Mutating a minibinder against a Campylobacter phage tail assembly protein

The binder covered a mostly helical surface of a phage tail assembly protein from Campylobacter. Much of that surface was hydrophobic, made of phenylalanines, methionines and leucines, with polar side chains among them, several aspartates, and a charged tail at the end of the chain.

Target sequence: MKEIKIKDEIWQMHAPKVRTIKMADENGGSDMVKTIYMIAALCNKTQDEVENLEFKEFMSLQKALNDFLDVRAE

Starting design, a 94-residue minibinder: MNRRELRELREMTAELESLVNRAAALEAEWIAAGGGSEEIKAAIEDTLLDAVAVMIRINMHQARNPPEESDREDVDRAKDLMQMAFDIVDRINA

Predicted starting complex, target first:
């Protein structure tokens, strides 16, 4: 689990499971739609809440997700 | 990875490389314009959002098709490109 500061909140992103990845694939849509789906699910937020984030906030969440998916980074 | 899986990774990595190179070129323009241009900054951000989508696709592909030792260079290249993109985010928001 990772904590990301979003404005005055702390969002908690949980580690993706294989099921999380599979569900995003089955949901379909563009790569961006799948990304938003995963971030929302892992943070226990709505897709609308993720879509309304500022760029740097979204990119912080994306970096956290990328770190989970890439165990060989760093 | 088998031959097909490795080709897929290389194609996605090339797509990511193109987007990161474009974002870097836009960043250079942003710096040359003094770092205050919101139009150039928005173009960088749009390009990086497209790059993020490709990163997720690459990471999902690697989760489904676990890399072997022989794939290390291809995996490391993709990771390097991902890091370059996040470094640009940090620089434009410093």
């Amino acid at each position: 689990m990772k904590e990301i500061k979003i404005k005055d909140e702390i969002w908690q992103m949980h580690a993706p499971k294989v099921r999380t990845i599979k569900m995003a694939d089955e949901n379909g849509g563009s790569d961006m739609v799948k990304t938003i789906y995963m971030i929302a699910a892992l943070c226990n937020k709505t897709q609308d809440e993720v879509e309304n984030l500022e760029f740097k906030e979204f990119m912080s969440l994306q970096k956290a997700l990328n770190d989970f998916l890439d165990v060989r980074a760093e | 990875m088998n031959r097909r899986e490795l080709r897929e990774l290389r194609e996605m990595t090339a797509e990511l490389e193109s987007l990161v190179n474009r974002a870097a070129a836009l960043e250079a323009e942003w710096i040359a314009a003094g770092g205050g241009s919101e139009e150039i900054k928005a173009a960088i951000e749009d390009t990086l959002l497209d790059a993020v989508a490709v990163m997720i696709r690459i990471n999902m592909h690697q989760a489904r098709n676990p890399p072997e030792e022989s794939d290390r260079e291809d995996v490391d290249r993709a990771k390097d490109l991902m890091q370059m993109a996040f470094d640009i985010v940090d620089r434009i928001n410093a």

The binder's second helix ran from target F55 and F58, past Q62, to D25 and D31. Its third helix added contacts through F86, V89 and N93, and a salt bridge from K79 to target D70. All structures and binding verdicts here came from prediction, with nothing measured. Each variant was built on the current lead, initially the starting design.

Variant 1. The binder mutations E45W and A53Y were together predicted to be harmful. E45 had rested against target F55, while A53 only grazed target D31 and M32. The variant could not be placed reliably on the target. Two large rings may have crowded the interface, but neither could be blamed individually.

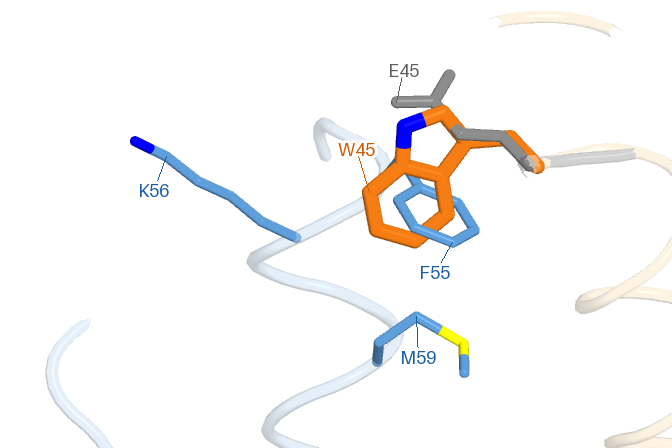
E45W, with the variant laid onto the earlier pose, showing the old side chain in gray, the new in orange, and target F55, K56 and M59 in blue. Each close-up shows one of several predicted models, with close polar atoms joined by dashes; the text counts only contacts that most of the models share.

Variant 2. V52R with F86W came out far behind in the prediction. V52 had sat against target F58, M59 and Q62, and F86 against target M59, Q62, K63 and N66. No dependable binding arrangement emerged. A long, charged arginine plausibly suited this partly hydrophobic patch poorly, though the larger ring could also have contributed.

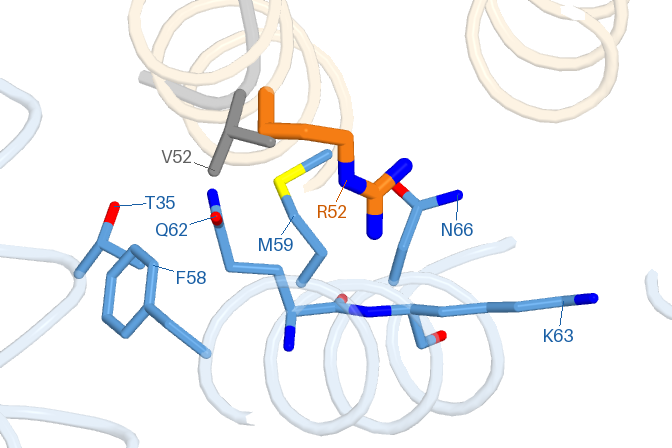
V52R among target T35, F58, M59 and Q62.

Variant 3. K79R with F86N left predicted binding about the same, and neither was kept. Arginine preserved the salt bridge to target D70. Asparagine exchanged the phenylalanine's broad packing for a hydrogen bond to target Q62, suggesting that the ring was replaceable, at least in this pairing.

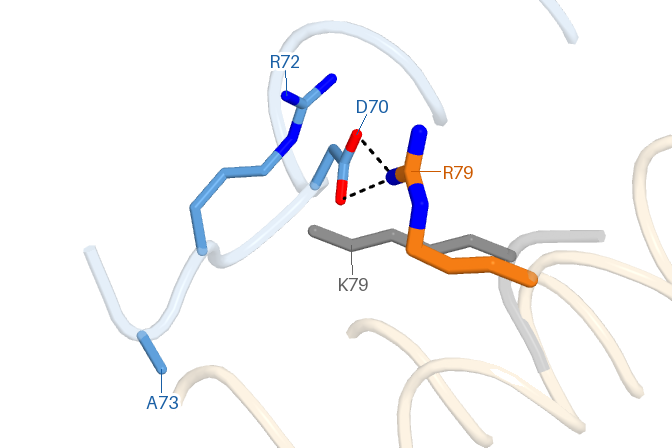
K79R beside target D70, R72 and A73.

Variant 4. M60L and I92L were predicted to be harmless but brought no gain. Binder position 60 shifted its contact from target D25 to I21, and L92 just brushed target F55, where I92 had lacked a steady partner. Both swaps roughly conserved size and hydrophobicity, and the current lead stayed.

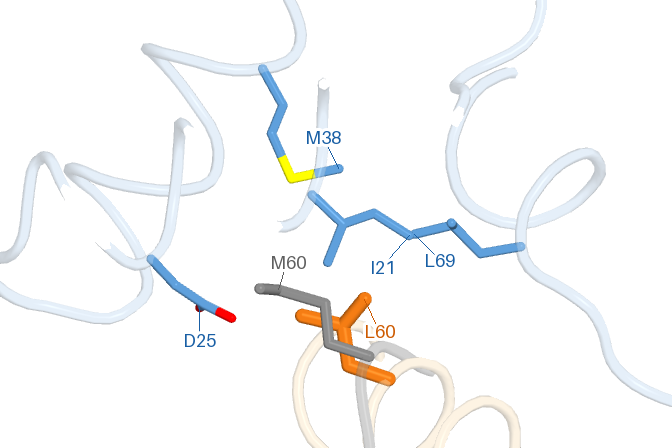
M60L near target I21, D25, M38 and L69.

Variant 5. Combining V52R with K79W gave a design predicted to bind worse. Its placement was too uncertain to read new contacts. Tryptophan could not supply the lysine's salt bridge to target D70, and arginine again replaced a valine facing target F58 and M59. Suspicion fell on V52R, although it had not been tested alone.

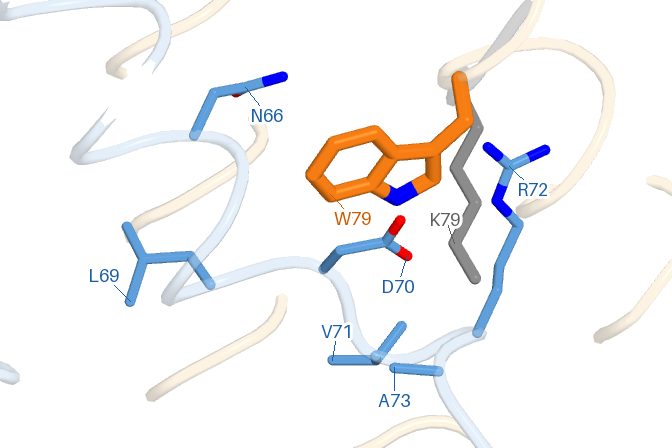
K79W with target N66 and residues L69 to A73.

Variant 6. V52A was predicted to be helpful and became the current lead. Alanine lost the valine's contact with target F58 but stayed against M59 and Q62, and its backbone formed a hydrogen bond to Q62. The smaller side chain may have let the helix settle more comfortably in this version of the interface.

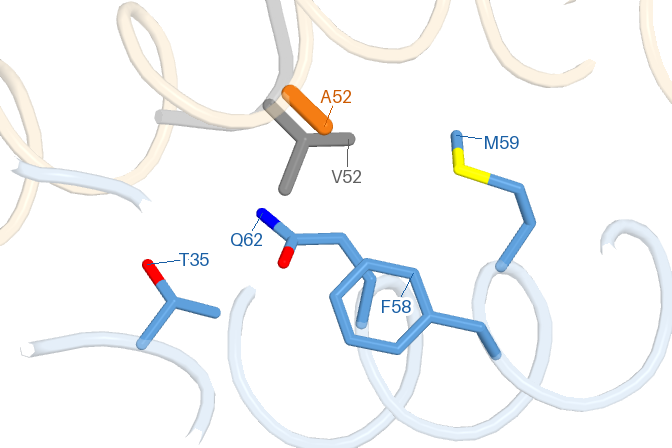
V52A facing target T35, F58, M59 and Q62.

Variant 7. With L49W, the design fell behind in the prediction. Leucine had touched target M32, F55 and F58, and tryptophan touched the same residues. The contacts offered no clear explanation, though a rigid double ring might have fitted this hydrophobic patch less neatly.

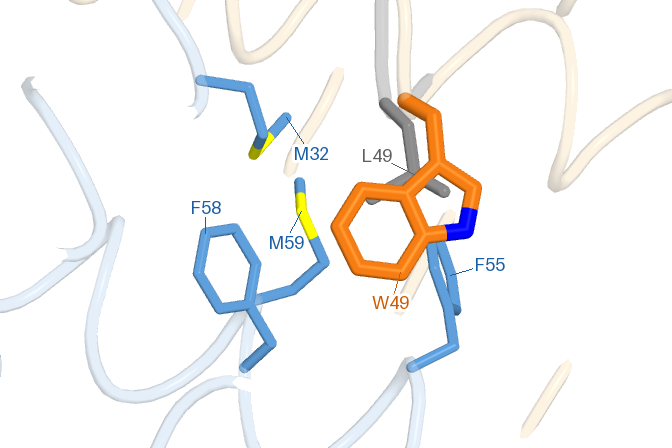
L49W alongside target M32, F55, F58 and M59.

Variant 8. E45V plus M60I was predicted to be harmful. Binder position 45 still met target F55, while position 60 kept target I21 but lost M38. Isoleucine, branched close to the backbone, perhaps lacked methionine's flexible reach, but its effect could not be separated from that of E45V.

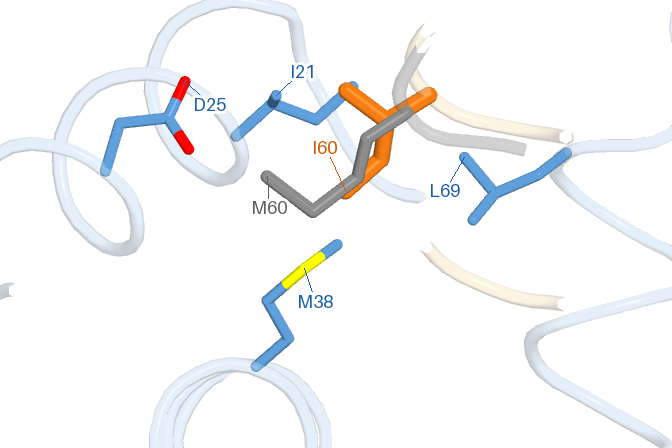
M60I near target I21, D25, M38 and L69.

Variant 9. The design carrying E45M and A52T was predicted to bind worse. Methionine retained the contact with target F55. Threonine stayed against target M59 and Q62 and, like the alanine backbone, hydrogen-bonded to Q62. Binder N93 lost touch with target K56, but so little else changed that the cause remained unclear.

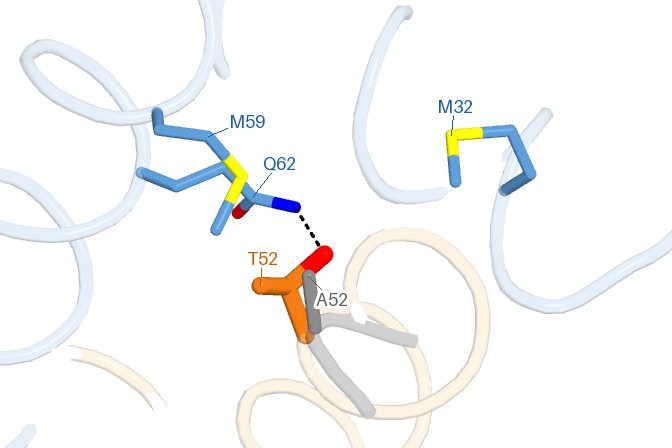
A52T beside target M32, M59 and Q62.

Variant 10. A53Y alone came out behind in the prediction. In the current lead, alanine lay against target D31 and M32. Tyrosine kept only M32, and nearby binder R57 lost both its packing and its salt bridge with target D31. The ring was probably too bulky to fit without disturbing its neighbors.

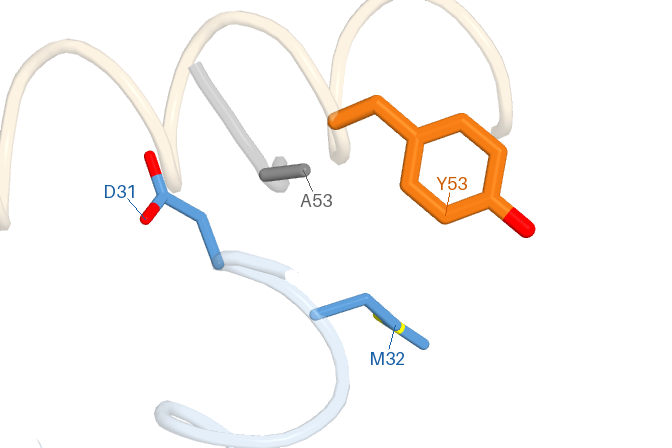
A53Y next to target D31 and M32.

Variant 11. I56W was predicted to bind better and was carried forward. Isoleucine had touched target T35, Q62 and L65. Tryptophan kept T35 and L65 and spread onto target A24, D31, K34 and M38. Its broad ring seemingly filled space that isoleucine had left open, outweighing the loss of the hydrogen bond between the binder's A52 backbone and target Q62.

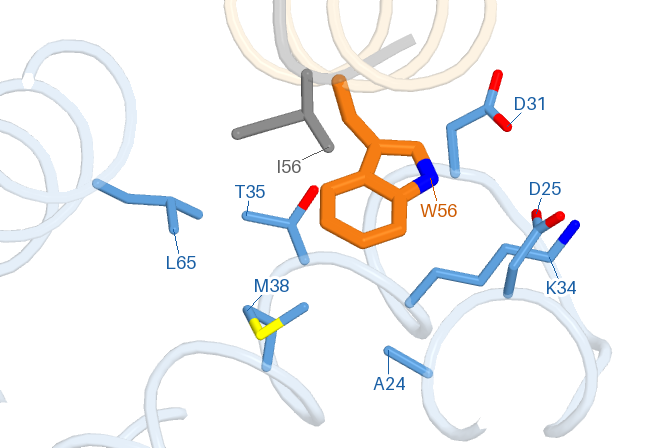
I56W among target A24, D31, K34, T35, M38 and L65.

Variant 12. N59K with A63H came out ahead in the prediction, and both entered the current lead. N59 had hydrogen-bonded to target N66 and touched L69. Lysine lay against both, bonded to the N66 backbone and added a salt bridge to target D70. Histidine reached target I21, where alanine had made no steady contact. Either longer side chain could have supplied the gain.

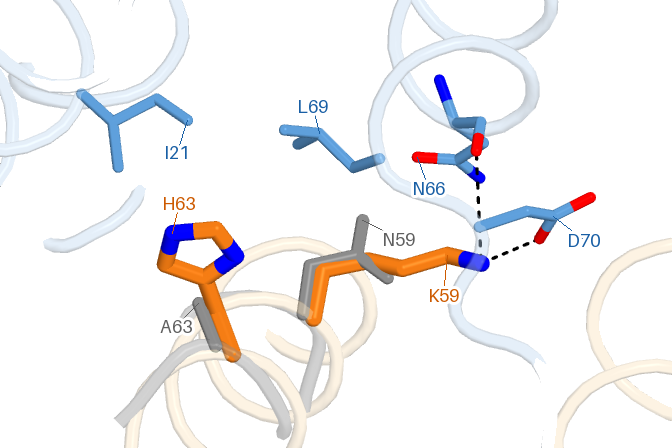
N59K and A63H with target I21, N66, L69 and D70.

Variant 13. K79Y was predicted to be neutral and was not retained. Lysine had paired with target D70 while sitting near the positive target R72. Tyrosine gave up the salt bridge and leaned on that arginine instead. Losing an attraction may have been offset by new packing and less repulsion.

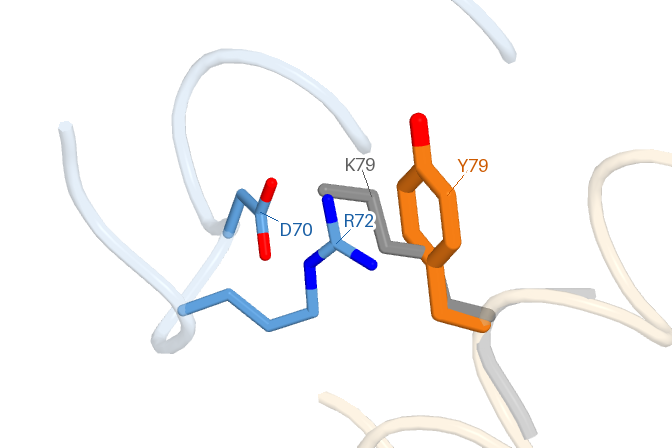
K79Y beside target D70 and R72.

Variant 14. A52V and E69P were jointly predicted to be helpful, and this variant became the current lead. The restored valine added target M32 and F58 to alanine's contacts with M59 and Q62. Proline settled against target E74, which glutamate had only skimmed, and removed a negative charge near that acidic residue. Valine had earlier trailed alanine, so either it suited the interface containing binder W56 better, or proline supplied the benefit.

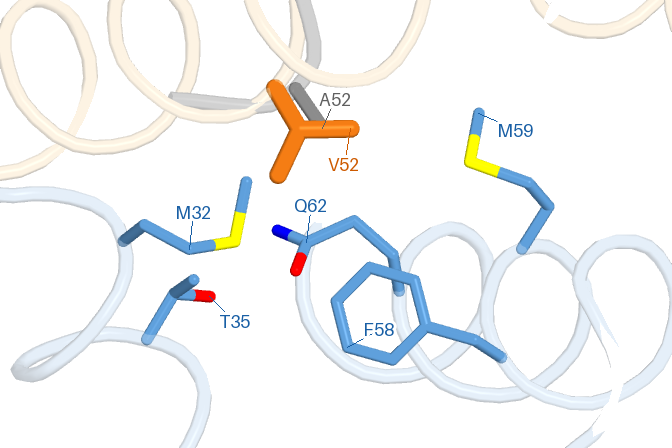
A52V facing target M32, T35, F58, M59 and Q62.

Variant 15. M60F was predicted to be harmful. Methionine had lain against target I21, D25 and L69, whereas phenylalanine turned toward target D31, K34 and M38, already covered by binder W56. The tryptophan lost target A24, and binder V52 lost target F58. The two rings may have competed for the same space.

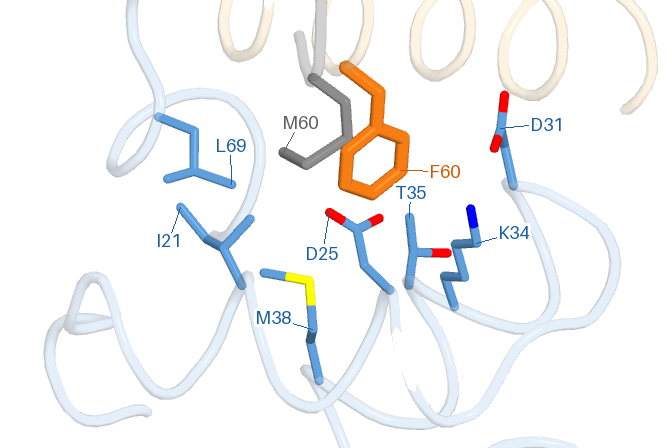
M60F among target I21, D25, D31, K34, M38 and L69.

Variant 16. R57K finished level with the current lead in the prediction, so arginine stayed. Lysine touched target D31 but no longer formed the salt bridge, suggesting that this particular charge pair was not essential.

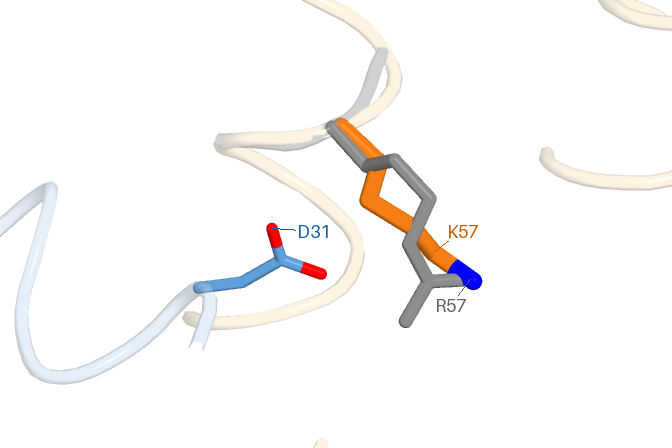
R57K next to target D31.

Variant 17. The reversion K59N was predicted to be harmless, with no gain, and was not adopted. Asparagine hydrogen-bonded to target N66 and touched L69, but the bridge to target D70 disappeared. A salt bridge from binder D76 to target R72 appeared and may have compensated. The result hinted that A63H had mattered in variant 12, without isolating it.

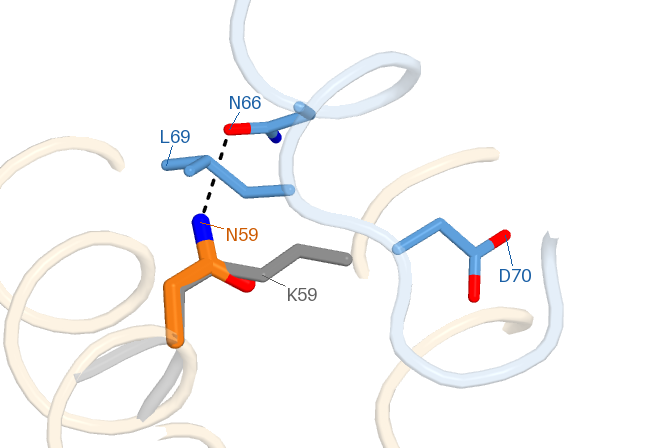
K59N near target N66, L69 and D70.

Variant 18. H63L made little difference to predicted binding, and histidine remained. Leucine kept the contact with target I21 and added V71, while binder W56 and M60 both lost target L69. Reaching I21 apparently did not require histidine's particular chemistry.

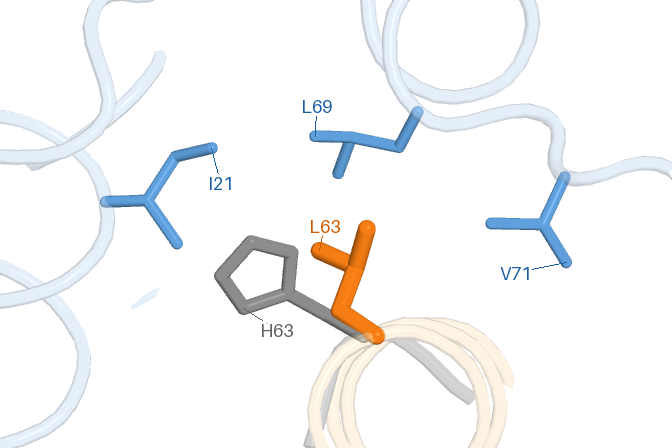
H63L alongside target I21, L69 and V71.

Variant 19. A53E came out about even in the prediction, leaving the current lead unchanged. Alanine had been only lightly in contact with target D31 and M32. Glutamate pressed against both, at the price of placing its negative charge near D31. Packing and repulsion may have balanced, and a flexible chain was presumably easier to accommodate than tyrosine's ring.

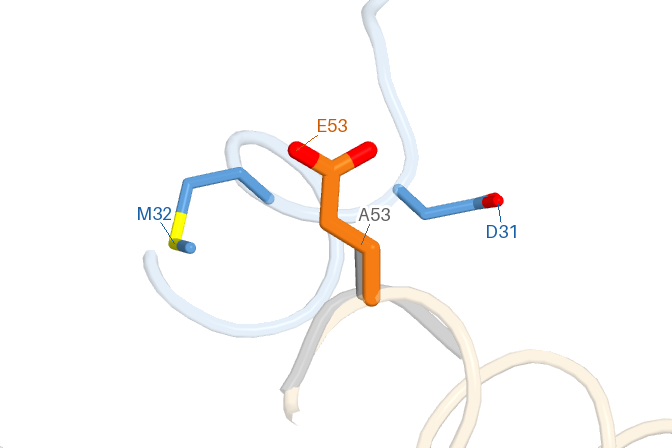
A53E beside target D31 and M32.

The best design overall was variant 14, predicted to bind far better than the start and modelled with a confident interface. It carried I56W, N59K, A63H and E69P, with position 52 back at its original valine.

Final design: MNRRELRELREMTAELESLVNRAAALEAEWIAAGGGSEEIKAAIEDTLLDAVAVMWRIKMHQHRNPPEPSDREDVDRAKDLMQMAFDIVDRINA

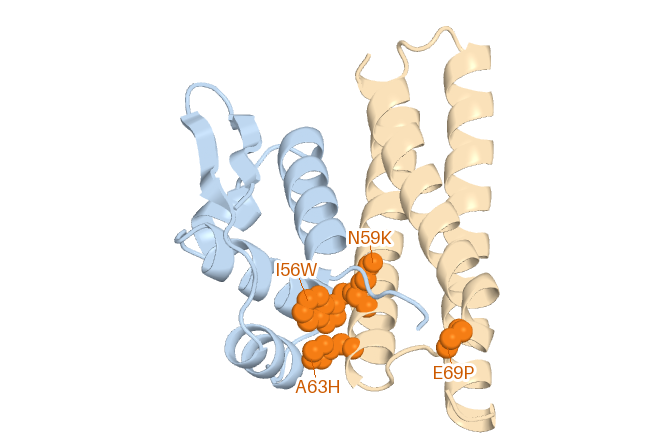
The whole final complex, with the target in pale blue, the binder in pale orange, and side chains that differ from the start as orange spheres.

The predictions favored a binder with a large aromatic side chain at position 56, where tryptophan spanned the target surface around A24, K34, T35 and M38. This was the only retained mutation whose predicted benefit was shown alone. Around it they favored moderate hydrophobic residues: leucine at 49 against target M32, F55 and F58, alanine or valine at 52 against target M59 and Q62, and flexible methionine at 60 near target I21. Binder E45, L48 and V89 completed the cover over target F55.

Toward the target's I21 and tail, the favored binder had histidine or leucine at 63, a hydrogen-bonding lysine or asparagine at 59, and proline at 69, though proline was tested only in a pair. Individual salt bridges looked negotiable, since those from binder positions 57, 59 and 79 could each be traded for other contacts with little predicted change.

The main thing to avoid was bulk around the central tryptophan's position: aromatic rings at binder positions 49, 53 and 60 were each predicted to be harmful. Arginine or threonine at 52, isoleucine at 60 and hydrophobic replacements for E45 also appeared only in designs predicted to bind worse, but always beside a second mutation, which made those warnings less certain.